Researcher: The target is ribosomal RNA small subunit methyltransferase G from Mycoplasmatota: MYKRLVQEFFPKLDFENLEKYVNLIEFSNKNFNLTAFSGDILWKEGIFESIFTMNFIVGLVNNKENKKLKILDIGAGSGFPSIPFLITNPEIELTISESMQKRCQFLKDVSEKLDLKFNLICKPVQEINPQKFDIITARAVANLEKLEKITKKIHFPKTLLAFIKGPKVFNEVQNCKNCNYKIIKVNNNINKKIFIAFKQVS

The starting nanobody is: EVQLVESGGGLVQAGGSLRLSCAASGSISDAVMMGWYRQAPGKQRVVVASILSGGLTRYSNSVKGRFTISRDNAKNTVYLQMNSLKPEDTAVYYCWLVTLDFRPYWGQGTQVTVSS

Co-folded model of the target and the binder:
Amino acid sequence: MYKRLVQEFFPKLDFENLEKYVNLIEFSNKNFNLTAFSGDILWKEGIFESIFTMNFIVGLVNNKENKKLKILDIGAGSGFPSIPFLITNPEIELTISESMQKRCQFLKDVSEKLDLKFNLICKPVQEINPQKFDIITARAVANLEKLEKITKKIHFPKTLLAFIKGPKVFNEVQNCKNCNYKIIKVNNNINKKIFIAFKQVS
Amino acid sequence: EVQLVESGGGLVQAGGSLRLSCAASGSISDAVMMGWYRQAPGKQRVVVASILSGGLTRYSNSVKGRFTISRDNAKNTVYLQMNSLKPEDTAVYYCWLVTLDFRPYWGQGTQVTVSS
């Protein structure tokens, strides 16, 4: 079902690259437990929702100058949400911070086999050299208090922090003192609720 | 619930131009992604162009450089400017959008015919 929806909404070349990426994930899952997602759930929650959620996040940025967006994805694991987005939006400048060695090696394999250009930093985000990103995002990495803490060194003016969260985000905001994240609901489907916690660094 | 109505199709000679419009019954500011696809007689539908909520655009290779997608949130309208038209561009053109709840909507389509 979701594989066909992705095929319908994206150019043939983009879909073929997404299919190659899915095949790499499924092959690596046979060798080690890369992700719990497989089959149609991988196309739904790994591919479809990643692309559309990242589209929403990019829409929060005021890009009047049409500049190449510099995006950091923290703890991407198998590459969600940023790799599906990069495949369908190759004009972005993507950096992935991933500290787990086996996942980092998988992301290297993805870059090589898809001829996909992105910067891969095999370190925790708090250990990278500070630099300005237009967008900092993460999916299923840590609560908001932890994310605020580990990204502190890269909070530059106008940087958008935008984190993909589930319903627990409302509890996380209560436990994150002096965190001024705004919460917006992305998916109103009663079976799944996706939220974006975001703020622009002043 | 969003309803989409396409207009601006018609008959045009090769090398000519058309501008398609897609009027939405509600606000498109909540749309995550919008676009156009086309279906030629006896063929599968193919994506032509898309525009993201952030303003980034994507085009199929067959139309790149000739077609331009745009959106006007104030008018709740998506446009497809089609220049340098070829007989191969003959198809029914459909507008589509996806909302924040990942629900897709499609228009009824508008015919574009390019004569040689």

Modeller: Every structure described here, and every gain, loss or lack of change in binding, is a computational estimate rather than a measurement.

Researcher: Numbering sequentially along each chain, the first trial changes the binder's R to M at position 58, in CDR2. What happens?

Modeller: Computed binding goes down. R58 forms a salt bridge with target D14, hydrogen-bonds to the backbone of target T88 and rests against target P90. The mutant cannot be placed reliably, plausibly because methionine supplies neither the charge nor the hydrogen-bond donors.

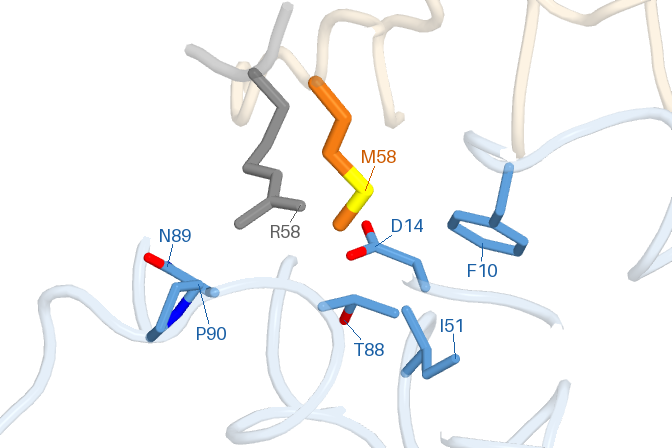
R to M at position 58 near target D14, T88 and P90, with the old side chain gray, the new one orange and target residues blue. The close-ups each come from a single predicted structure, whose polar contacts are dashed; a bond that most other predictions lack is treated as absent in the text.

Researcher: What about L to R at position 100 with F to L at position 102, both in CDR3?

Modeller: Predicted affinity is about the same, so the starting design remains the incumbent. L100 lies against target F56 and V186; arginine keeps F56 and hydrogen-bonds to the backbone of target K185 and V186. Leucine at 102 retains target F48 and F52 but loses E49 and N187. A gain and a loss may be cancelling.

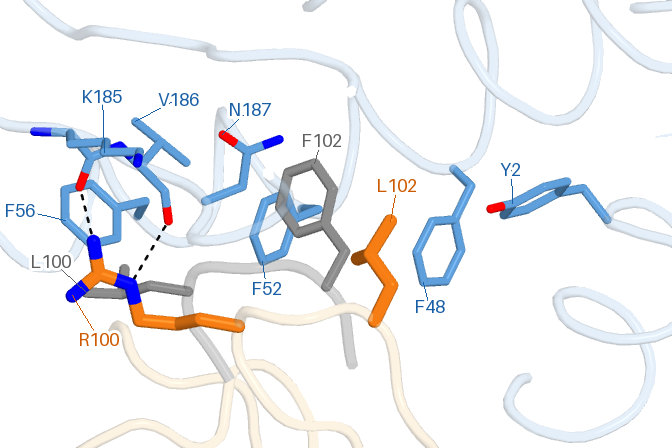
L to R at position 100 and F to L at position 102, with target F48, F52, F56, K185 and V186.

Researcher: And F to S at position 102 alone?

Modeller: That is expected to hurt. The phenylalanine ring sits among target F48, E49, F52 and N187, and with serine no dependable binding arrangement emerges. A small polar group probably leaves this partly aromatic site unfilled.

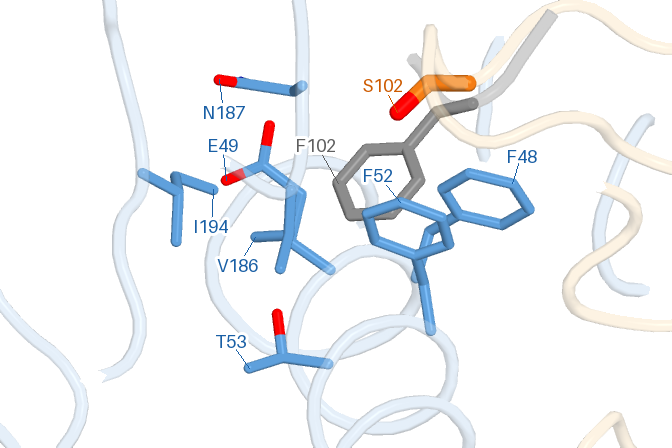
F to S at position 102, beside target F48, E49, F52 and N187.

Researcher: How does R to H at position 58 fare with W to F at position 96, in CDR3?

Modeller: This is expected to be a weaker binder, and its placement is uncertain. Histidine, shorter and mostly neutral, is unlikely to preserve the salt bridge to target D14, while phenylalanine offers target F9 less surface than W96 does. Either mutation could be responsible.

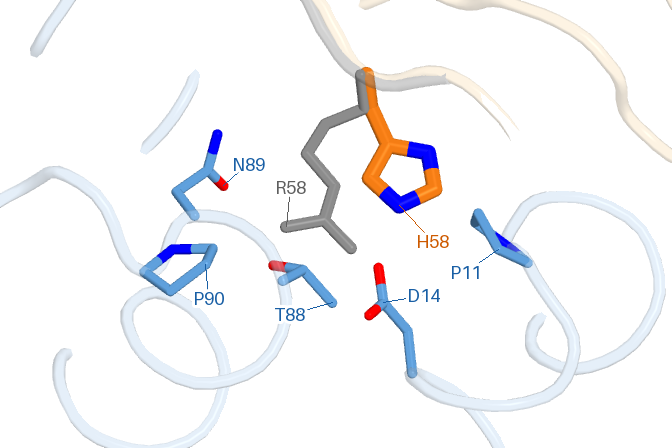
R to H at position 58, overlaid on the earlier design's pose, near target D14, T88 and P90.

Researcher: What does L to V at position 56, in CDR2, do?

Modeller: It is expected to reduce affinity. L56 only grazes target V58 and N89, and the valine variant has no trustworthy bound structure, so the contacts do not explain the loss.

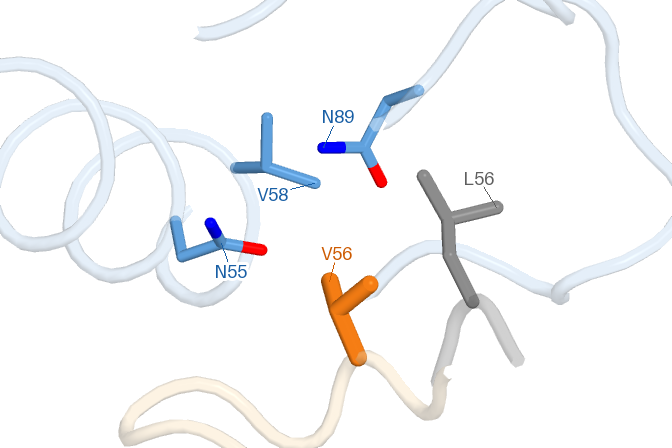
L to V at position 56, with target N55, V58 and N89.

Researcher: And V to K at position 32, in CDR1?

Modeller: Computed binding falls. V32 makes a nonpolar contact with target F52. Where the mutant sits is unclear, but a long, charged side chain may be hard to accommodate there.

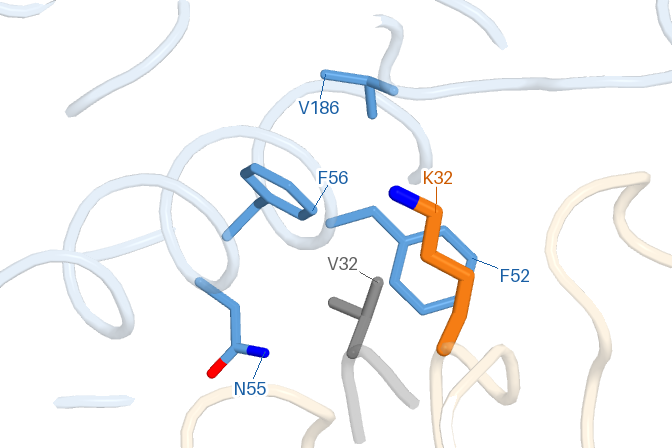
V to K at position 32, near target F52, N55 and F56.

Researcher: What comes of F to T at position 102?

Modeller: The mutation is expected to hurt, and it leaves the complex poorly defined. Threonine has a methyl group more than serine, but presumably still cannot replace a ring against target F48 and F52.

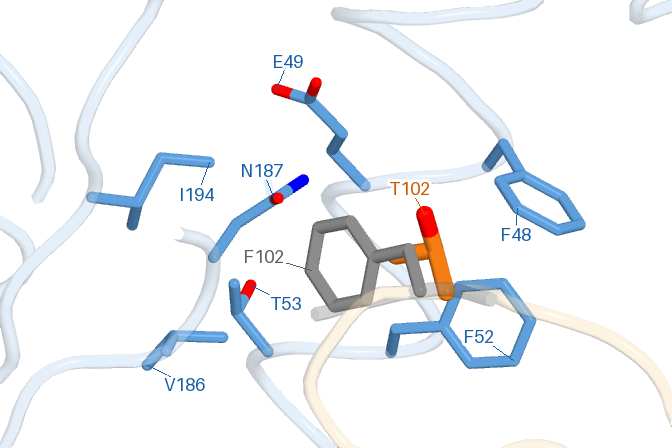
F to T at position 102, among target F48, E49, F52 and N187.

Researcher: How about R to P at position 58?

Modeller: A weaker binder is expected, with no settled position on the target. Proline cannot reproduce arginine's polar bonds to target D14 and T88, and it may also distort the binder's backbone.

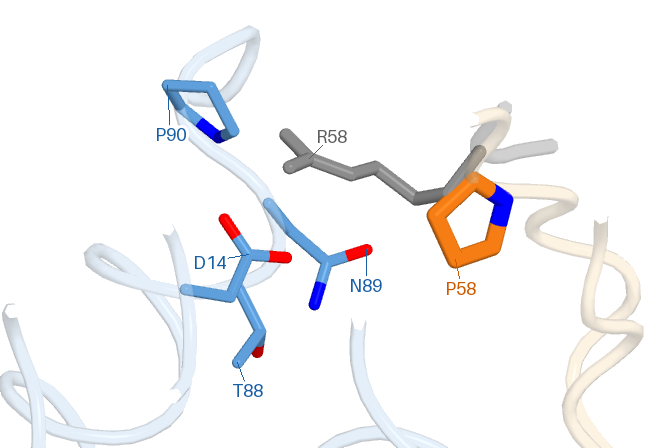
R to P at position 58, beside target D14, T88 and P90.

Researcher: What about G to A at position 54, in CDR2, with F to K at position 102?

Modeller: Together they are expected to reduce affinity. G54 just brushes target N55, V58 and G59, whereas F102 nestles against target F48 and F52. The new contacts cannot be read reliably. Losing the ring would fit the serine and threonine results, though alanine may contribute.

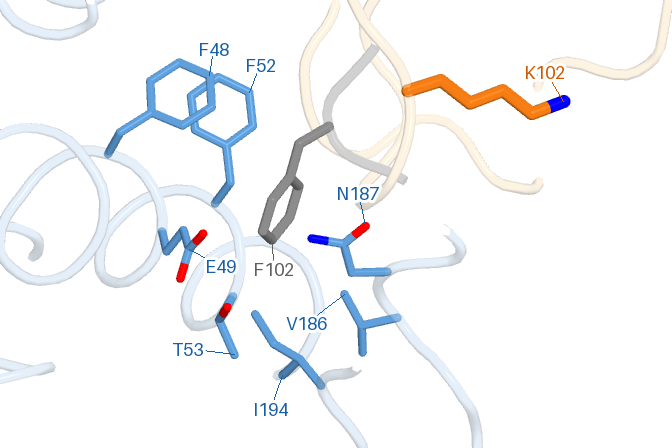
F to K at position 102, overlaid on the earlier design's pose, with target F48, E49 and F52.

Researcher: And L to R at position 100 with F to Y at position 102?

Modeller: This pair is expected to enhance affinity, and it becomes the incumbent. R100 keeps leucine's contacts with target F56 and V186, and Y102 keeps target F48, E49, F52 and N187. Elsewhere, binder S53 gains a hydrogen bond to target N55, and binder R58 meets target P11. R100 alongside L102 makes no predicted difference, so tyrosine beats leucine in this setting, probably through its ring. Neither mutation is tested alone against the start.

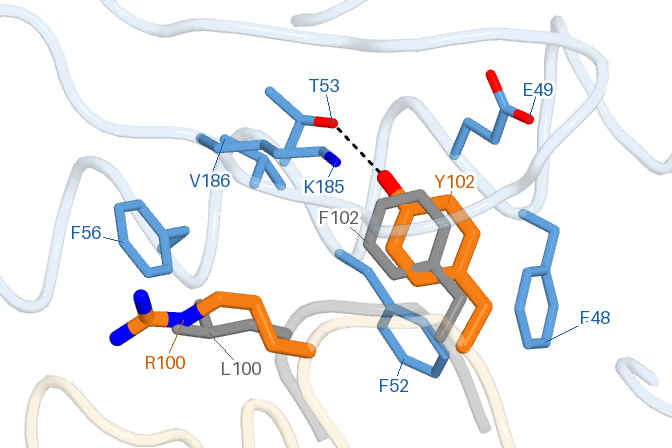
L to R at position 100 and F to Y at position 102, with target F48, E49, F52, F56 and V186.

Researcher: On that incumbent, what does V to P at position 98, in CDR3, do?

Modeller: Computed binding goes down. Here V98 only skims target F48, and the mutant yields no convincing complex. So light a contact explains little; proline may instead disturb the shape of CDR3.

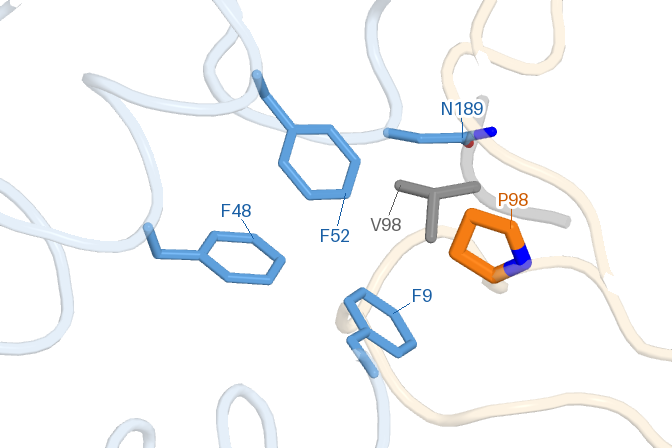
V to P at position 98, near target F9, F48 and F52.

Researcher: And L to M at position 52, in CDR2?

Modeller: It is expected to help, and it is carried forward. Leucine lies against target N55; methionine keeps that contact and also reaches target F10, perhaps because it is longer and more flexible. Binder R100 picks up target N188, and binder Y102 picks up target I190. Meanwhile, binder M33 loses target F52, and binder S53 loses its hydrogen bond to target N55.

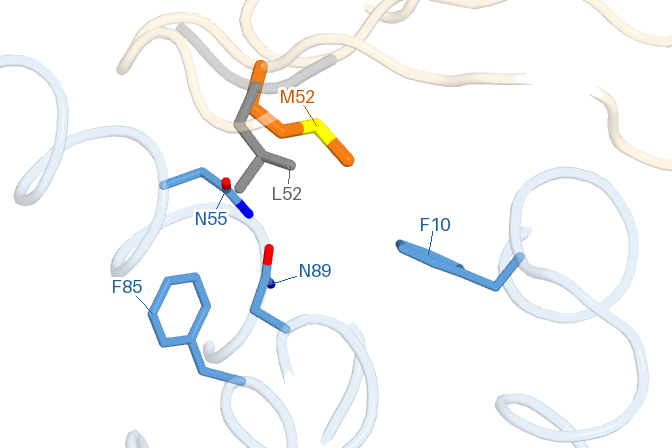
L to M at position 52, with target F10, N55, F85 and N89.

Researcher: What follows from S to I at position 53, in CDR2, with T to G at position 99, in CDR3?

Modeller: The result is expected to be a much stronger binder, and both mutations join the incumbent. The contacts do not account for it. Position 53 only grazes target N55 and F56 before and after, as position 99 does target F52. Binder M33 even loses target F48, and binder Y102 loses target K44. Glycine might let CDR3 settle differently, but neither mutation can be credited alone.

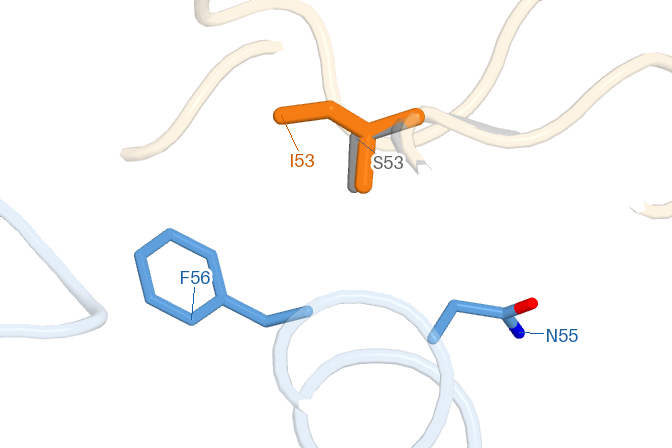
S to I at position 53, beside target N55 and F56.

Researcher: How about Y to T at position 59, in CDR2, with R to S at position 100?

Modeller: Computed binding drops sharply. In the incumbent, R100 hydrogen-bonds to the backbone of target K185 and V186, and lies against target N188 with a bond between their backbones. Serine merely brushes target N189. Y59's faint contact with target P11 also disappears. Binder V32, M33 and M52 gain aromatic contacts, but M52 loses target F10 and binder R58 loses target P11 and P90. Losing R100's bonds is a likely cause, though this trial does not isolate it.

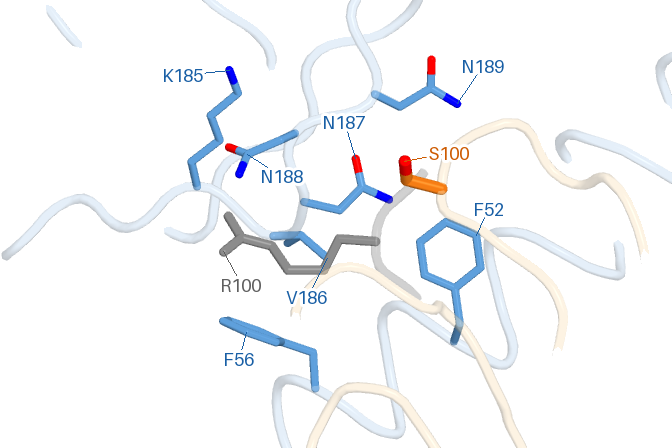
R to S at position 100, with target K185, V186, N188 and N189.

Researcher: What about L to M at position 56 with R to L at position 58?

Modeller: They are expected to reduce affinity greatly. By now L56 sits in a hydrophobic patch of target V58, L69 and F85; methionine keeps V58 but trades the others for polar N89 and E91. Leucine at 58 contacts target F10, P11 and T88, giving up P90 and the D14 salt bridge. Binder S50 gains a hydrogen bond to target F9's backbone, and binder I53 closes on target N55 and F56, apparently without compensating.

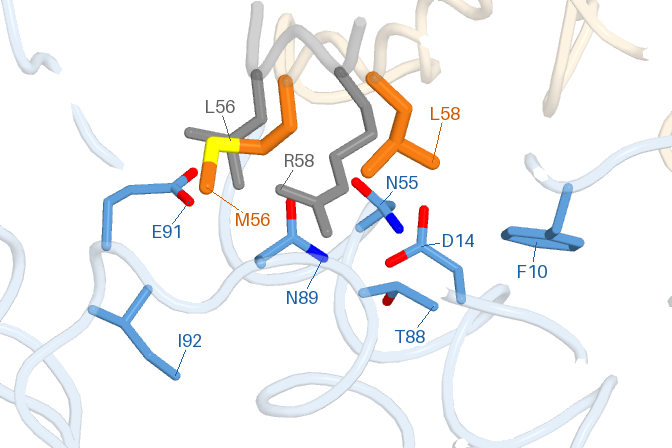
L to M at position 56 and R to L at position 58, near target F10, D14, T88, N89 and E91.

Researcher: And L to T at position 56 with Y to M at position 59?

Modeller: A far weaker binder is expected. Threonine leaves target V58, L69 and F85 and hydrogen-bonds to target N55 and N89 instead. Position 59 remains in marginal contact with target P11, and binder R100 gains target F56. The new hydrogen bonds probably fail to repay the lost hydrophobic burial, although losing Y59 could also matter.

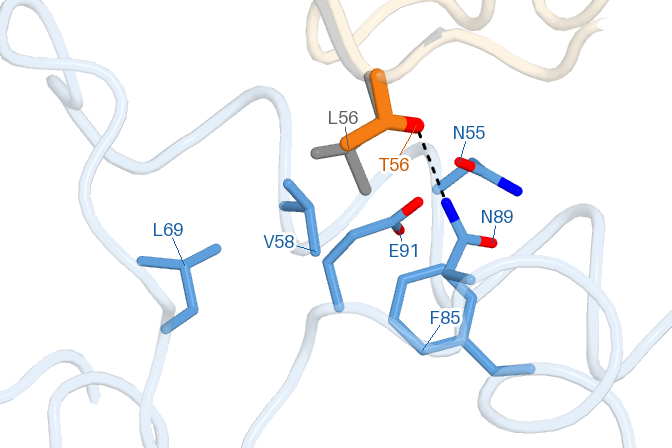
L to T at position 56, with target N55, V58, L69, F85 and N89.

Researcher: Which design is best overall?

Modeller: The incumbent carrying M52, I53, G99, R100 and Y102. It is expected to be a much stronger binder than the start, and its interface is predicted with confidence. Its sequence is: EVQLVESGGGLVQAGGSLRLSCAASGSISDAVMMGWYRQAPGKQRVVVASIMIGGLTRYSNSVKGRFTISRDNAKNTVYLQMNSLKPEDTAVYYCWLVGRDYRPYWGQGTQVTVSS

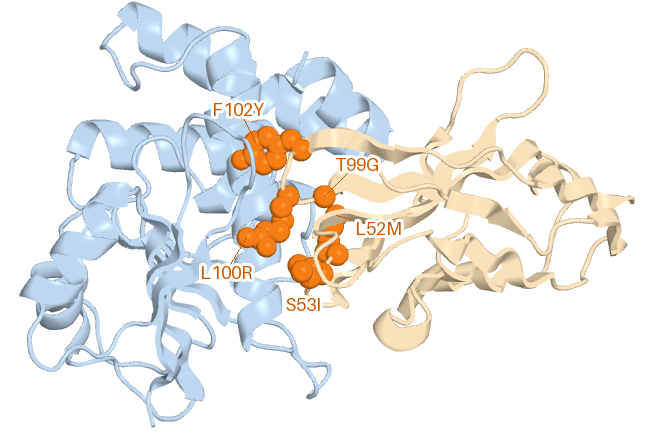
The whole final complex, with the target pale blue, the binder pale orange and side chains that differ from the start as orange spheres.

Researcher: What does this target want from a binder?

Modeller: The predictions favor nonpolar cover for its phenylalanines. Binder M33, V47, W96, V98, P104 and W106 gather around target F9, methionine at 52 reaches target F10, and V32 meets target F52. At binder position 102 they favor an aromatic ring: the final tyrosine lies against target Y2, F48, F52 and I190 and hydrogen-bonds to target E49 and N187. At 56 they favor leucine, facing target V58, L69 and F85.

They also favor arginine at 58, paired with target D14, and at 100, bonded to the target backbone around K185 and V186, though the evidence for 100 comes from paired mutations. I53 and G99 are favored together despite scant contact.

The changes to avoid, on these predictions, are small polar residues at 102, lysine at 32, proline at 98, and replacing L56 or R58.